Target, the (R)-stereoselective amidase RamA from Desulfobacteraceae (possibly a single domain of it): MKPVTLCLAIVTCLCNRFKDNLNACCDIISTAARKGADMVIFPEMTLTGYGTDHRFSKQVPPMDSQVIQTFARLSDQLNLAILIGLAETINERIYGSHLVFIPHTPYGKYQKLHIAPNEQGIFTPGTRIPVFAHGGVKFGIQLCYDAHFPELSTAMALQGADLIVLPHASPRGNQQDKFTSWMRHLPARAFDNGVFVAAVNQTGDNGAGLEFPGLSVVIGPDGKLISRSLPKNNHLHVVTLDPKQLAHVRSHRMRYFLPHRRKDLFPIIG

Starting nanobody (VHH): QVQLQESGGGLVQAGGSLRLSCAASGSSERFILMGWYRQAPGKQREFVAISVGGDDFDAGSVKGRFTISRDNAKNTVYLQMNSLEPEDTAVYYCNVMTILSDYWGQGTQVTVSA

Predicted complex (target, then binder):
């Protein structure tokens, strides 16, 4: 792993305002590149905004090749990985997707695997556990509810992930409530698997009845908080990950747990 | 319909300078990205510089020699090319984007003689 600078975009994502959100995202991507980021990470459902009812589902557009080309070009030209969410329609099914644009690479995606109960009337779960690579960093993506399932983090770590990124669209609680909730489980995902964890939420009023507590956290492979941001408004939380922290944990014969797994008892994870 | 008016190319001696200009018109949406690509004979089109979100970015091969600038009131992007080398000889294409549409100019020849 090499040093990697993350830009966690704590930004408002307007529900059903695709053009406005896309326009704002292009400006944020430009700013992230100017700040020296290697990766810009947008919240869950950035481009479409977040919704769980029939009104939202009727307005989810099919995938647009021009949108893909726009982000692929920005990624190439700015030498920047772009991780950005949307609801997308594929073959009459709606997925919560996070698109991955890496310089000079065909784009990838992660589709949310664990659909929250209030989302199950609309969203189809994904079926793949991809790991991506950029700048000597391997990373997985989990979306909000996914983070509550520890086996997903272990599966990504076993595929060689150095970092797990957790974009959220979580409207409940204030910033302090959300931070307390995240600190209940996210440190364990990092600690148990010896990986970095980076989480980011939407912020503010989505224009459709939801208010999001804006925050982001970055947790080291030792389970300790490296950095947090709890801004009042839109904010770009920039953090450089130190590969020495990862190397220190992974060289520890006692406290790097993955090599000691009982694969004979838990073969489905691997 | 978006139209692009390119100008400023031509023949120049090595070490010389040129300034390319591209004026965009005919869109009701703002131009988010404006920039320049180039294509030398027998080569693929390559990125030169873009202006996006009030920030300017260039390819490493031209860093320090070329400067992009943008006049949003006129929807015009410029490329100031200094310390030109024969390897900079190419057709230079203006590119502009709105949120959902991508537009390319016809190209402007730049020839740098030794």
């Amino acid at each position: 792993m090499k040093p990697v600078t993350l830009c966690l975009a704590i930004v408002t994502c307007l529900c059903n305002r695709f053009k406005d959100n896309l326009n704002a995202c292009c400006d944020i991507i430009s700013t992230a590149a100017r700040k020296g980021a290697d990766m810009v990470i947008f919240p869950e459902m950035t481009l479409t905004g977040y919704g769980t009812d029939h009104r939202f589902s009727k307005q989810v557009p099919p995938m647009d090749s021009q949108v893909i080309q726009t982000f692929a070009r920005l990624s190439d030209q700015l030498n920047l990985a772009i991780l950005i969410g949307l609801a997308e329609t594929i073959n009459e099914r709606i997925y919560g997707s996070h698109l991955v644009f890496i310089p000079h690479t065909p784009y990838g995606k992660y589709q949310k695997l664990h659909i929250a109960p209030n989302e199950q009337g609309i969203f189809t779960p994904g079926t793949r556990i991809p790991v991506f690579a950029h700048g000597g960093v391997k990373f997985g993506i989990q979306l909000c509810y996914d983070a509550h399932f520890p086996e997903l983090s272990t599966a990504m770590a076993l595929q060689g992930a150095d970092l797990i990124v957790l974009p959220h669209a979580s409207p409940r609680g204030n910033q302090q409530d959300k931070f307390t909730s995240w600190m209940r489980h996210l440190p364990a995902r990092a600690f148990d698997n010896g990986v970095f964890v980076a989480a980011v939420n939407q912020t503010g009023d989505n224009g459709a009845g939801l208010e999001f507590p804006g925050l982001s956290v970055v947790i080291g492979p030792d389970g300790k908080l490296i950095s947090r941001s709890l801004p009042k408004n839109n904010h770009l939380h920039v953090v450089t990950l130190d590969p020495k922290q990862l190397a220190h944990v992974r060289s520890h014969r006692m406290r790097y747990f993955l090599p000691h797994r009982r694969k004979d008892l838990f073969p489905i994870i691997g | 319909q978006v139209q692009l008016q390119e100008s400023g190319g031509g023949l120049v001696q090595a070490g010389g300078s040129l300034r390319l200009s591209c004026a965009a018109s005919g869109s009701s949406e703002r131009f988010i990205l404006m920039g320049w690509y180039r294509q030398a004979p027998g080569k693929q089109r390559e990125f030169v510089a873009i202006s996006v979100g009030g920030d300017d970015f260039d390819a490493g091969s031209v860093k320090g020699r070329f400067t992009i600038s943008r006049d949003n009131a006129k929807n015009t992007v410029y490329l100031q090319m200094n310390s030109l080398e024969p390897e900079d000889t190419a057709v230079y294409y203006c590119n502009v984007m709105t949120i959902l549409s991508d537009y390319w100019g016809q190209g402007t020849q730049v020839t740098v003689s030794a």

The site is helical. One stretch of the target presents K19, L22, N23, C26, D27, S30, T31, A33 and R34, and another Q66, Q69, T70, R73, L74, Q77 and L78. Numbering is sequential along each chain and follows no antibody scheme. All structures and rankings are predictions of the interface and its quality, untested by experiment.

The starting design is the current lead. Its CDR3 takes D102N, and the candidate ranks worse. The salt bridge from D102 to target R73 becomes a hydrogen bond. Asparagine is about the size of aspartate, so the missing charge is the likely cost, although binder F57 also loses its packing against target S30.

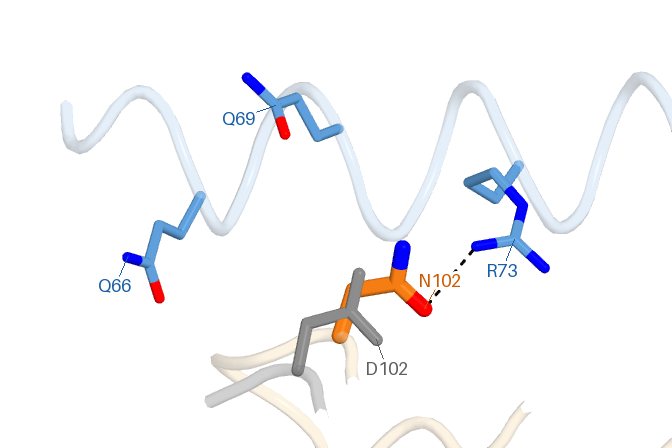
D102N, with the old side chain in gray, the new one in orange and target Q66, Q69 and R73 in blue. Throughout, dashed lines are the polar contacts of just the one model drawn; the discussion ignores those that don't recur across predictions.

N95W, also in CDR3, is strongly disfavored by the calculation. N95 hydrogen-bonds to target R73, whereas the mutant cannot be placed reliably on the target. The bulky indole may not fit where the small amide does.

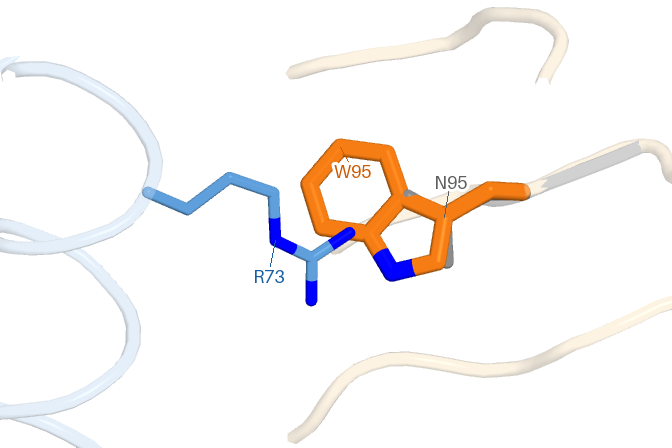
N95W overlaid on the earlier pose, with target R73.

With S101G in CDR3, the modelled interface improves. S101 only grazes target Q66, but G101 hydrogen-bonds to it through the backbone, as does binder T98 now. Binder E29 and M97 gain packing against target K19 and Q69 respectively, while I99 loses it against target N23. Glycine's flexibility plausibly lets the loop settle against Q66. This candidate becomes the current lead.

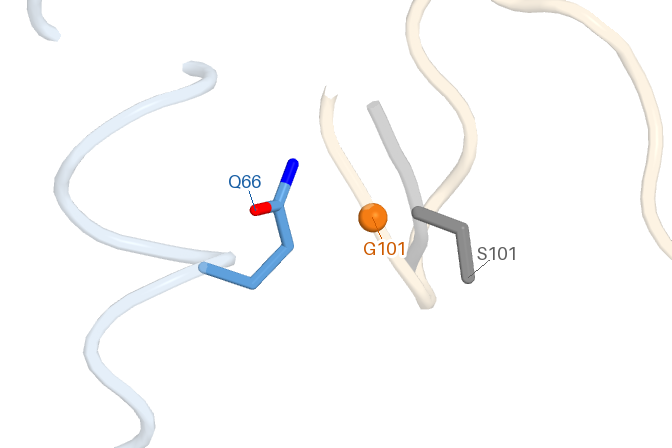
S101G beside target Q66.

The next candidate combines E29M in CDR1, I50L and G53N in CDR2, and D102Y in CDR3. It ranks far worse. In the current lead, E29 and D102 form salt bridges with target K19 and R73, I50 rests on target Q77, and G53 skims target D27 and S30. No dependable pose emerges for the mutant. Removing both acids may contribute, but the mutations cannot be separated.

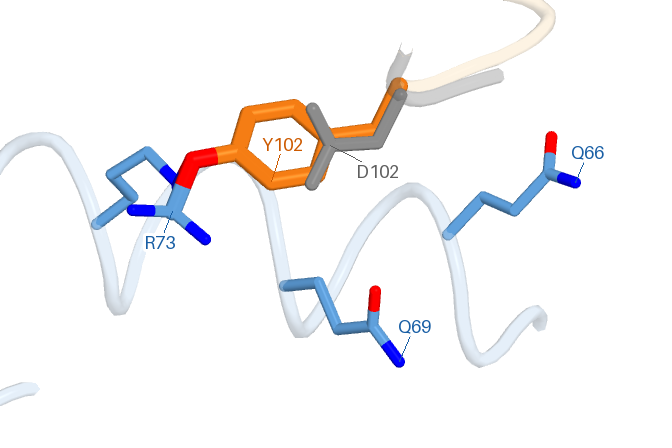
D102Y with target Q66, Q69 and R73.

I99P in CDR3 makes the nanobody much less likely to bind, by the model. I99 lies against target K19 and L22, and proline keeps only L22. The backbone hydrogen bonds from binder T98 and G101 to target Q66 also vanish, suggesting that in this sequence context the rigid ring disturbs the loop.

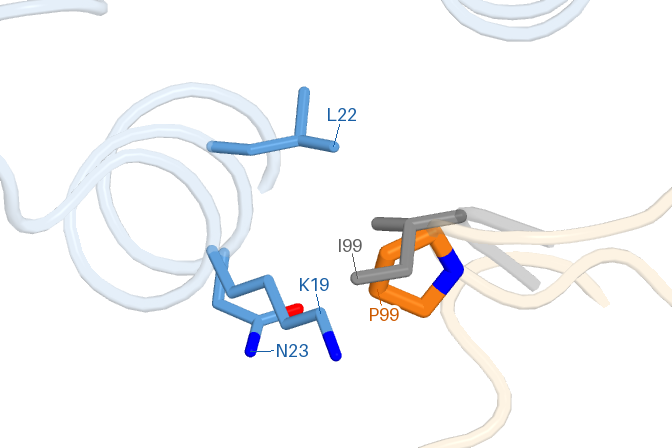
I99P with target K19, L22 and N23.

The modelled interface deteriorates sharply with I50Y in CDR2. Isoleucine sits against target Q77, while tyrosine leaves the binding arrangement uncertain. A long aromatic side chain may be too large here.

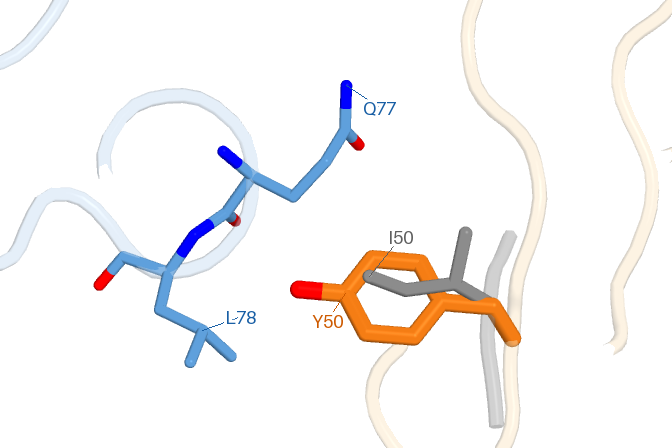
I50Y beside target Q77 and L78.

R30I in CDR1, G53R and F57E in CDR2, and D102G in CDR3 together rank far worse. In the current lead, R30 pairs with target D27 and hydrogen-bonds to the backbone of target N23, F57 covers target A33 and L78, and D102 pairs with target R73. The candidate removes those charges, puts an acid at a hydrophobic patch and adds bulk at position 53. Any of these could explain why it has no convincing pose.

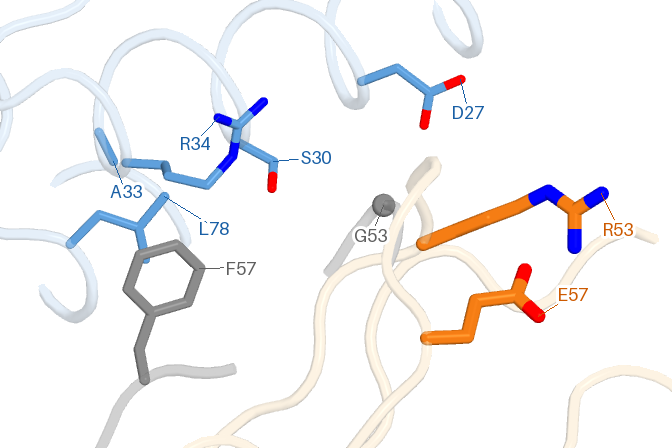
F57E and G53R overlaid on the earlier pose, with target D27, S30, A33, R34 and L78.

A candidate with V52D and D55F in CDR2 plus L100P and G101Y in CDR3 is heavily disfavored. V52 normally nestles against target S30 and L74, with a backbone hydrogen bond to S30, and D55 bonds to S30 and pairs with target R34. L100 brushes target Q66, the backbone partner of G101. The mutant's placement is unresolved, so a buried charge at 52, lost polar bonds at 55 and a distorted CDR3 all remain possible causes.

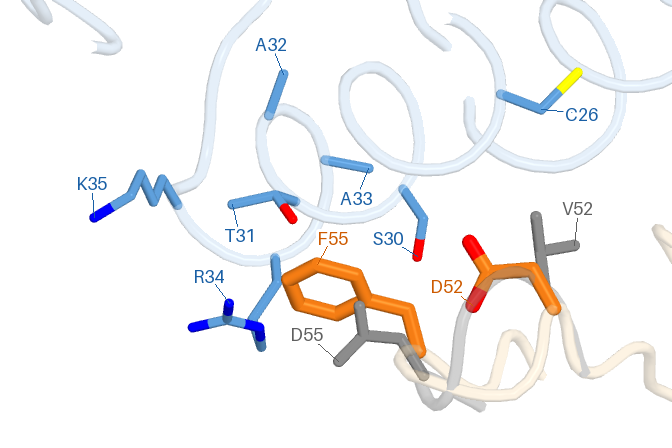
D55F and V52D overlaid on the earlier pose, with target residues including C26, S30 and R34.

I32L and L33F in CDR1, D55N in CDR2 and I99P in CDR3 come next, and the candidate ranks better. Where I32 meets only target C26, L32 also reaches L22 and N23. F33 packs against target R73 and L74, which L33 hardly reaches. N55 gives up the salt bridge with target R34 but still lies against it and hydrogen-bonds to target S30. Binder I50 loses packing against target Q77, and M97 against target T70 and R73.

This time P99 holds both target K19 and L22, and the bonds to Q66 survive. Since I99P alone ranks far worse, its effect evidently depends on its companions. Fuller CDR1 packing may drive the gain, though no candidate isolates it. All four mutations pass into the current lead.

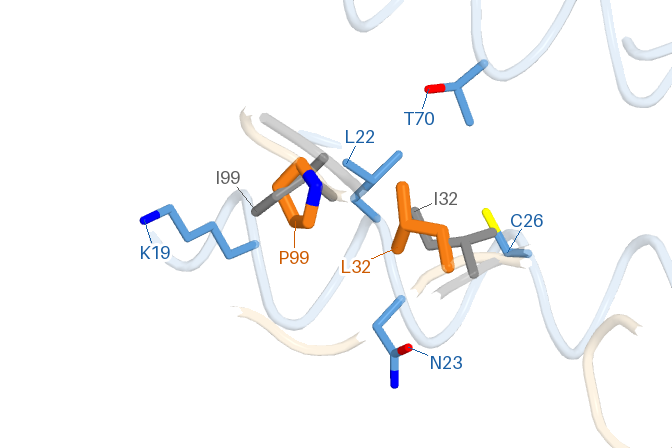
I32L and I99P with target K19, L22, N23, C26 and T70.

Combining R30L in CDR1, G53L and N55Y in CDR2, and N95D in CDR3 makes predicted binding much less likely. Beforehand, R30 leans on target N23, G53 lies just within reach of target D27 and S30, and N55 and N95 hydrogen-bond to target S30 and R73 respectively. Afterward, the model settles on no trustworthy complex. Crowding around S30 is one possible reason.

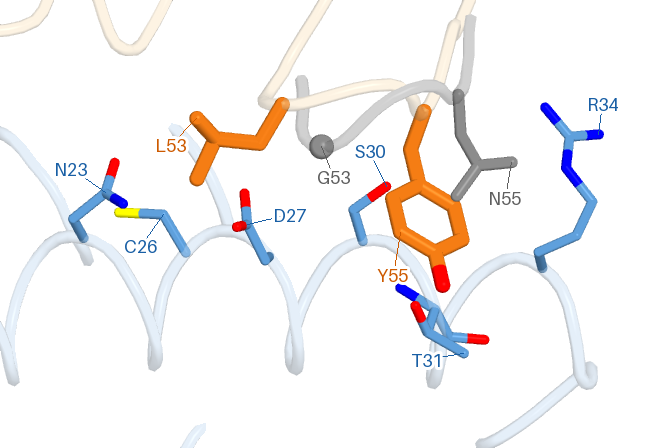
N55Y and G53L overlaid on the earlier pose, with target N23, C26, D27, S30, T31 and R34.

D56G in CDR2 ranks about the same, so the current lead stays. The backbone hydrogen bond from D56 to target R34 goes, G56 finds no lasting partner, and the nanobody shifts. Binder E29 leaves target K19, L32 trades target L22 for D27, and F33 gains target C26 and S30. The gains and losses appear to cancel.

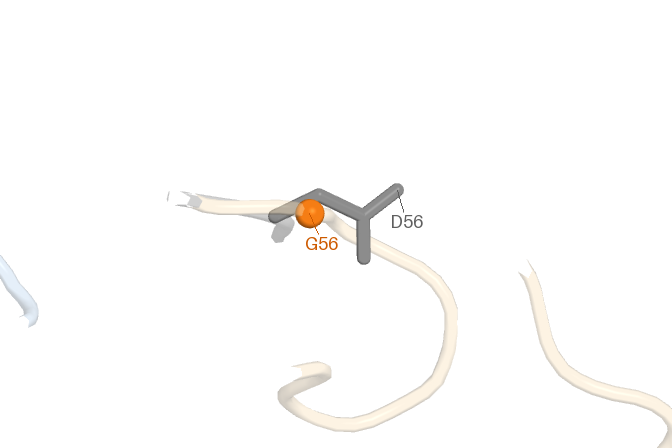
D56G, with the old binder overlaid on the new pose and no target residue near enough to draw.

D102Y, now alone, ranks far worse. This CDR3 tyrosine hydrogen-bonds to target R73 and packs against it, but the salt bridge is gone, as is the bond from binder N95 to R73. New contacts from framework Y37 to target Q77 and from M97 to target T70 do not compensate. Together with D102N, this points to a need for negative charge opposite R73.

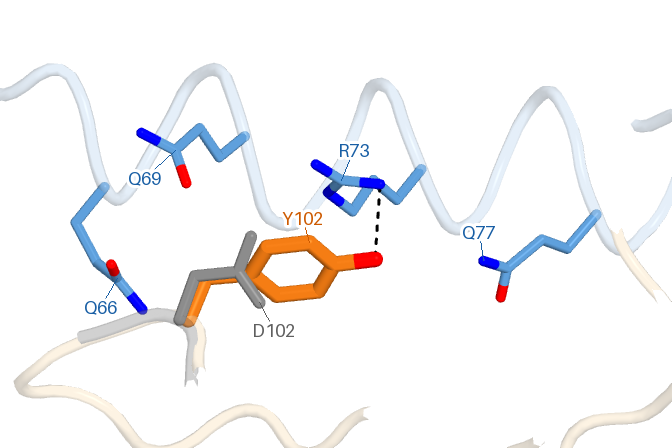
D102Y with target Q66, Q69, R73 and Q77.

N55Q in CDR2 is disfavored by the calculation. The longer amide still rests on target R34 but loses the hydrogen bond to target S30. The pose moves, with the same changes in CDR1 contacts as for D56G. Because that candidate holds its rank, the lost S30 bond is the likelier cause here.

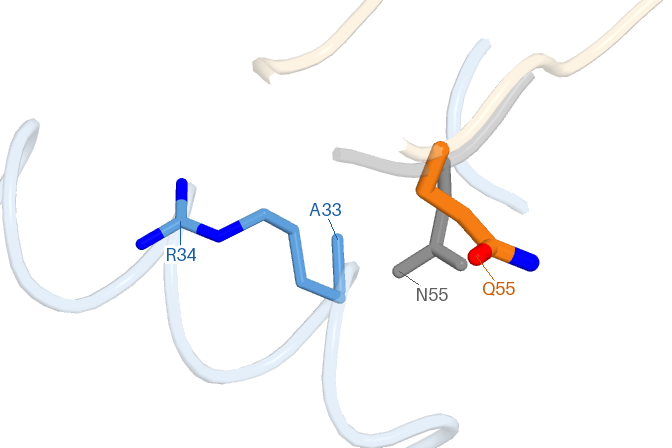
N55Q, with the old binder overlaid on the new pose, beside target A33 and R34.

F31P in CDR1 is favored by the calculation and joins the current lead. F31 has no consistent contact with the target, and P31 only brushes target N23. The contacts do not explain the gain, though proline might steady the loop that carries L32 and F33.

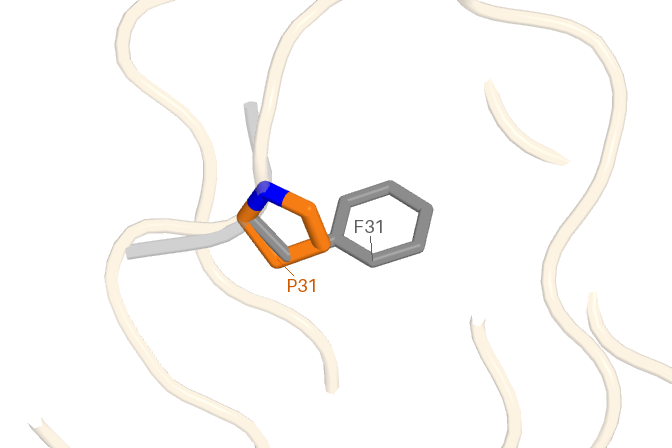
F31P, with no target residue near enough to draw.

With L32V in CDR1, I50V and V52L in CDR2, and L100D in CDR3, the modelled interface deteriorates. The shorter V32 keeps target C26 but loses L22 and N23, while V50 and L52 preserve their predecessors' contacts. D100 gains a salt bridge with target K19, and binder Y37 a hydrogen bond to target Q77, but binder R30 loses its salt bridge with target D27. The CDR1 losses may outweigh the additions, although no single mutation can be blamed.

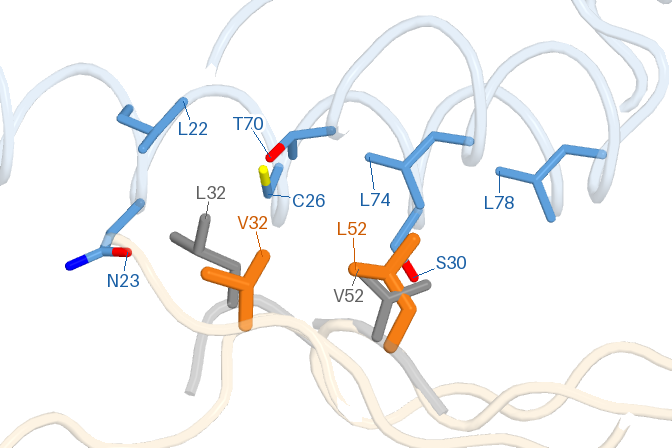
V52L and L32V with target L22, N23, C26, S30, T70, L74 and L78.

The best design overall carries F31P, I32L, L33F, D55N, I99P and S101G. It ranks far better than the start, and its interface is predicted with confidence.

Final sequence: QVQLQESGGGLVQAGGSLRLSCAASGSSERPLFMGWYRQAPGKQREFVAISVGGNDFDAGSVKGRFTISRDNAKNTVYLQMNSLEPEDTAVYYCNVMTPLGDYWGQGTQVTVSA

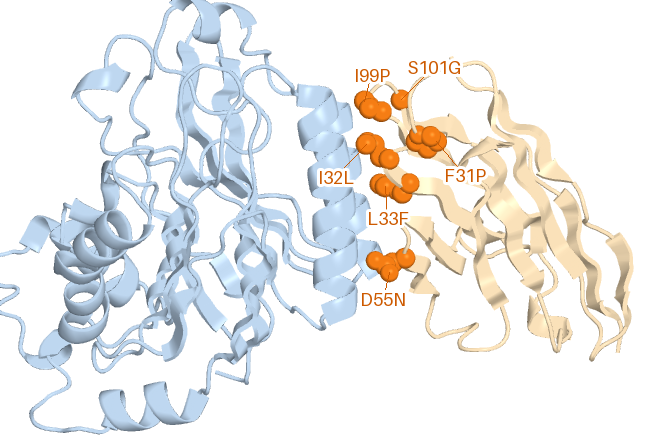
The whole final complex, with the target in pale blue, the binder in pale orange and side chains that differ from the start as orange spheres.

Against this target, the predictions favor hydrophobic packing along the helices, bordered by well-placed polar groups. The clearest preference is at target R73, which calls for an acid at binder position 102, supported by a small hydrogen-bonding residue at 95. Glycine suits 101, apparently by letting the CDR3 backbone reach target Q66, and position 55 seems to need a short polar side chain that bonds to target S30. Proline is favored at 31 despite minimal contact.

The packing comes from binder L32 on target L22, N23 and C26, F33 on target R73 and L74, V52 on target C26, S30 and L74, and F57 around target A33 and L78. Binder F47 and I50 cover target Q77, while E29 and R30 complement the charges of target K19 and D27. Support for L32, F33 and P99 comes only from combined mutations.

The predictions argue against neutralizing binder position 102, placing large aromatics at 50 or 95, lengthening 55, or introducing P99 on its own. Combinations that add bulk at 53 while replacing established polar contacts also fare badly.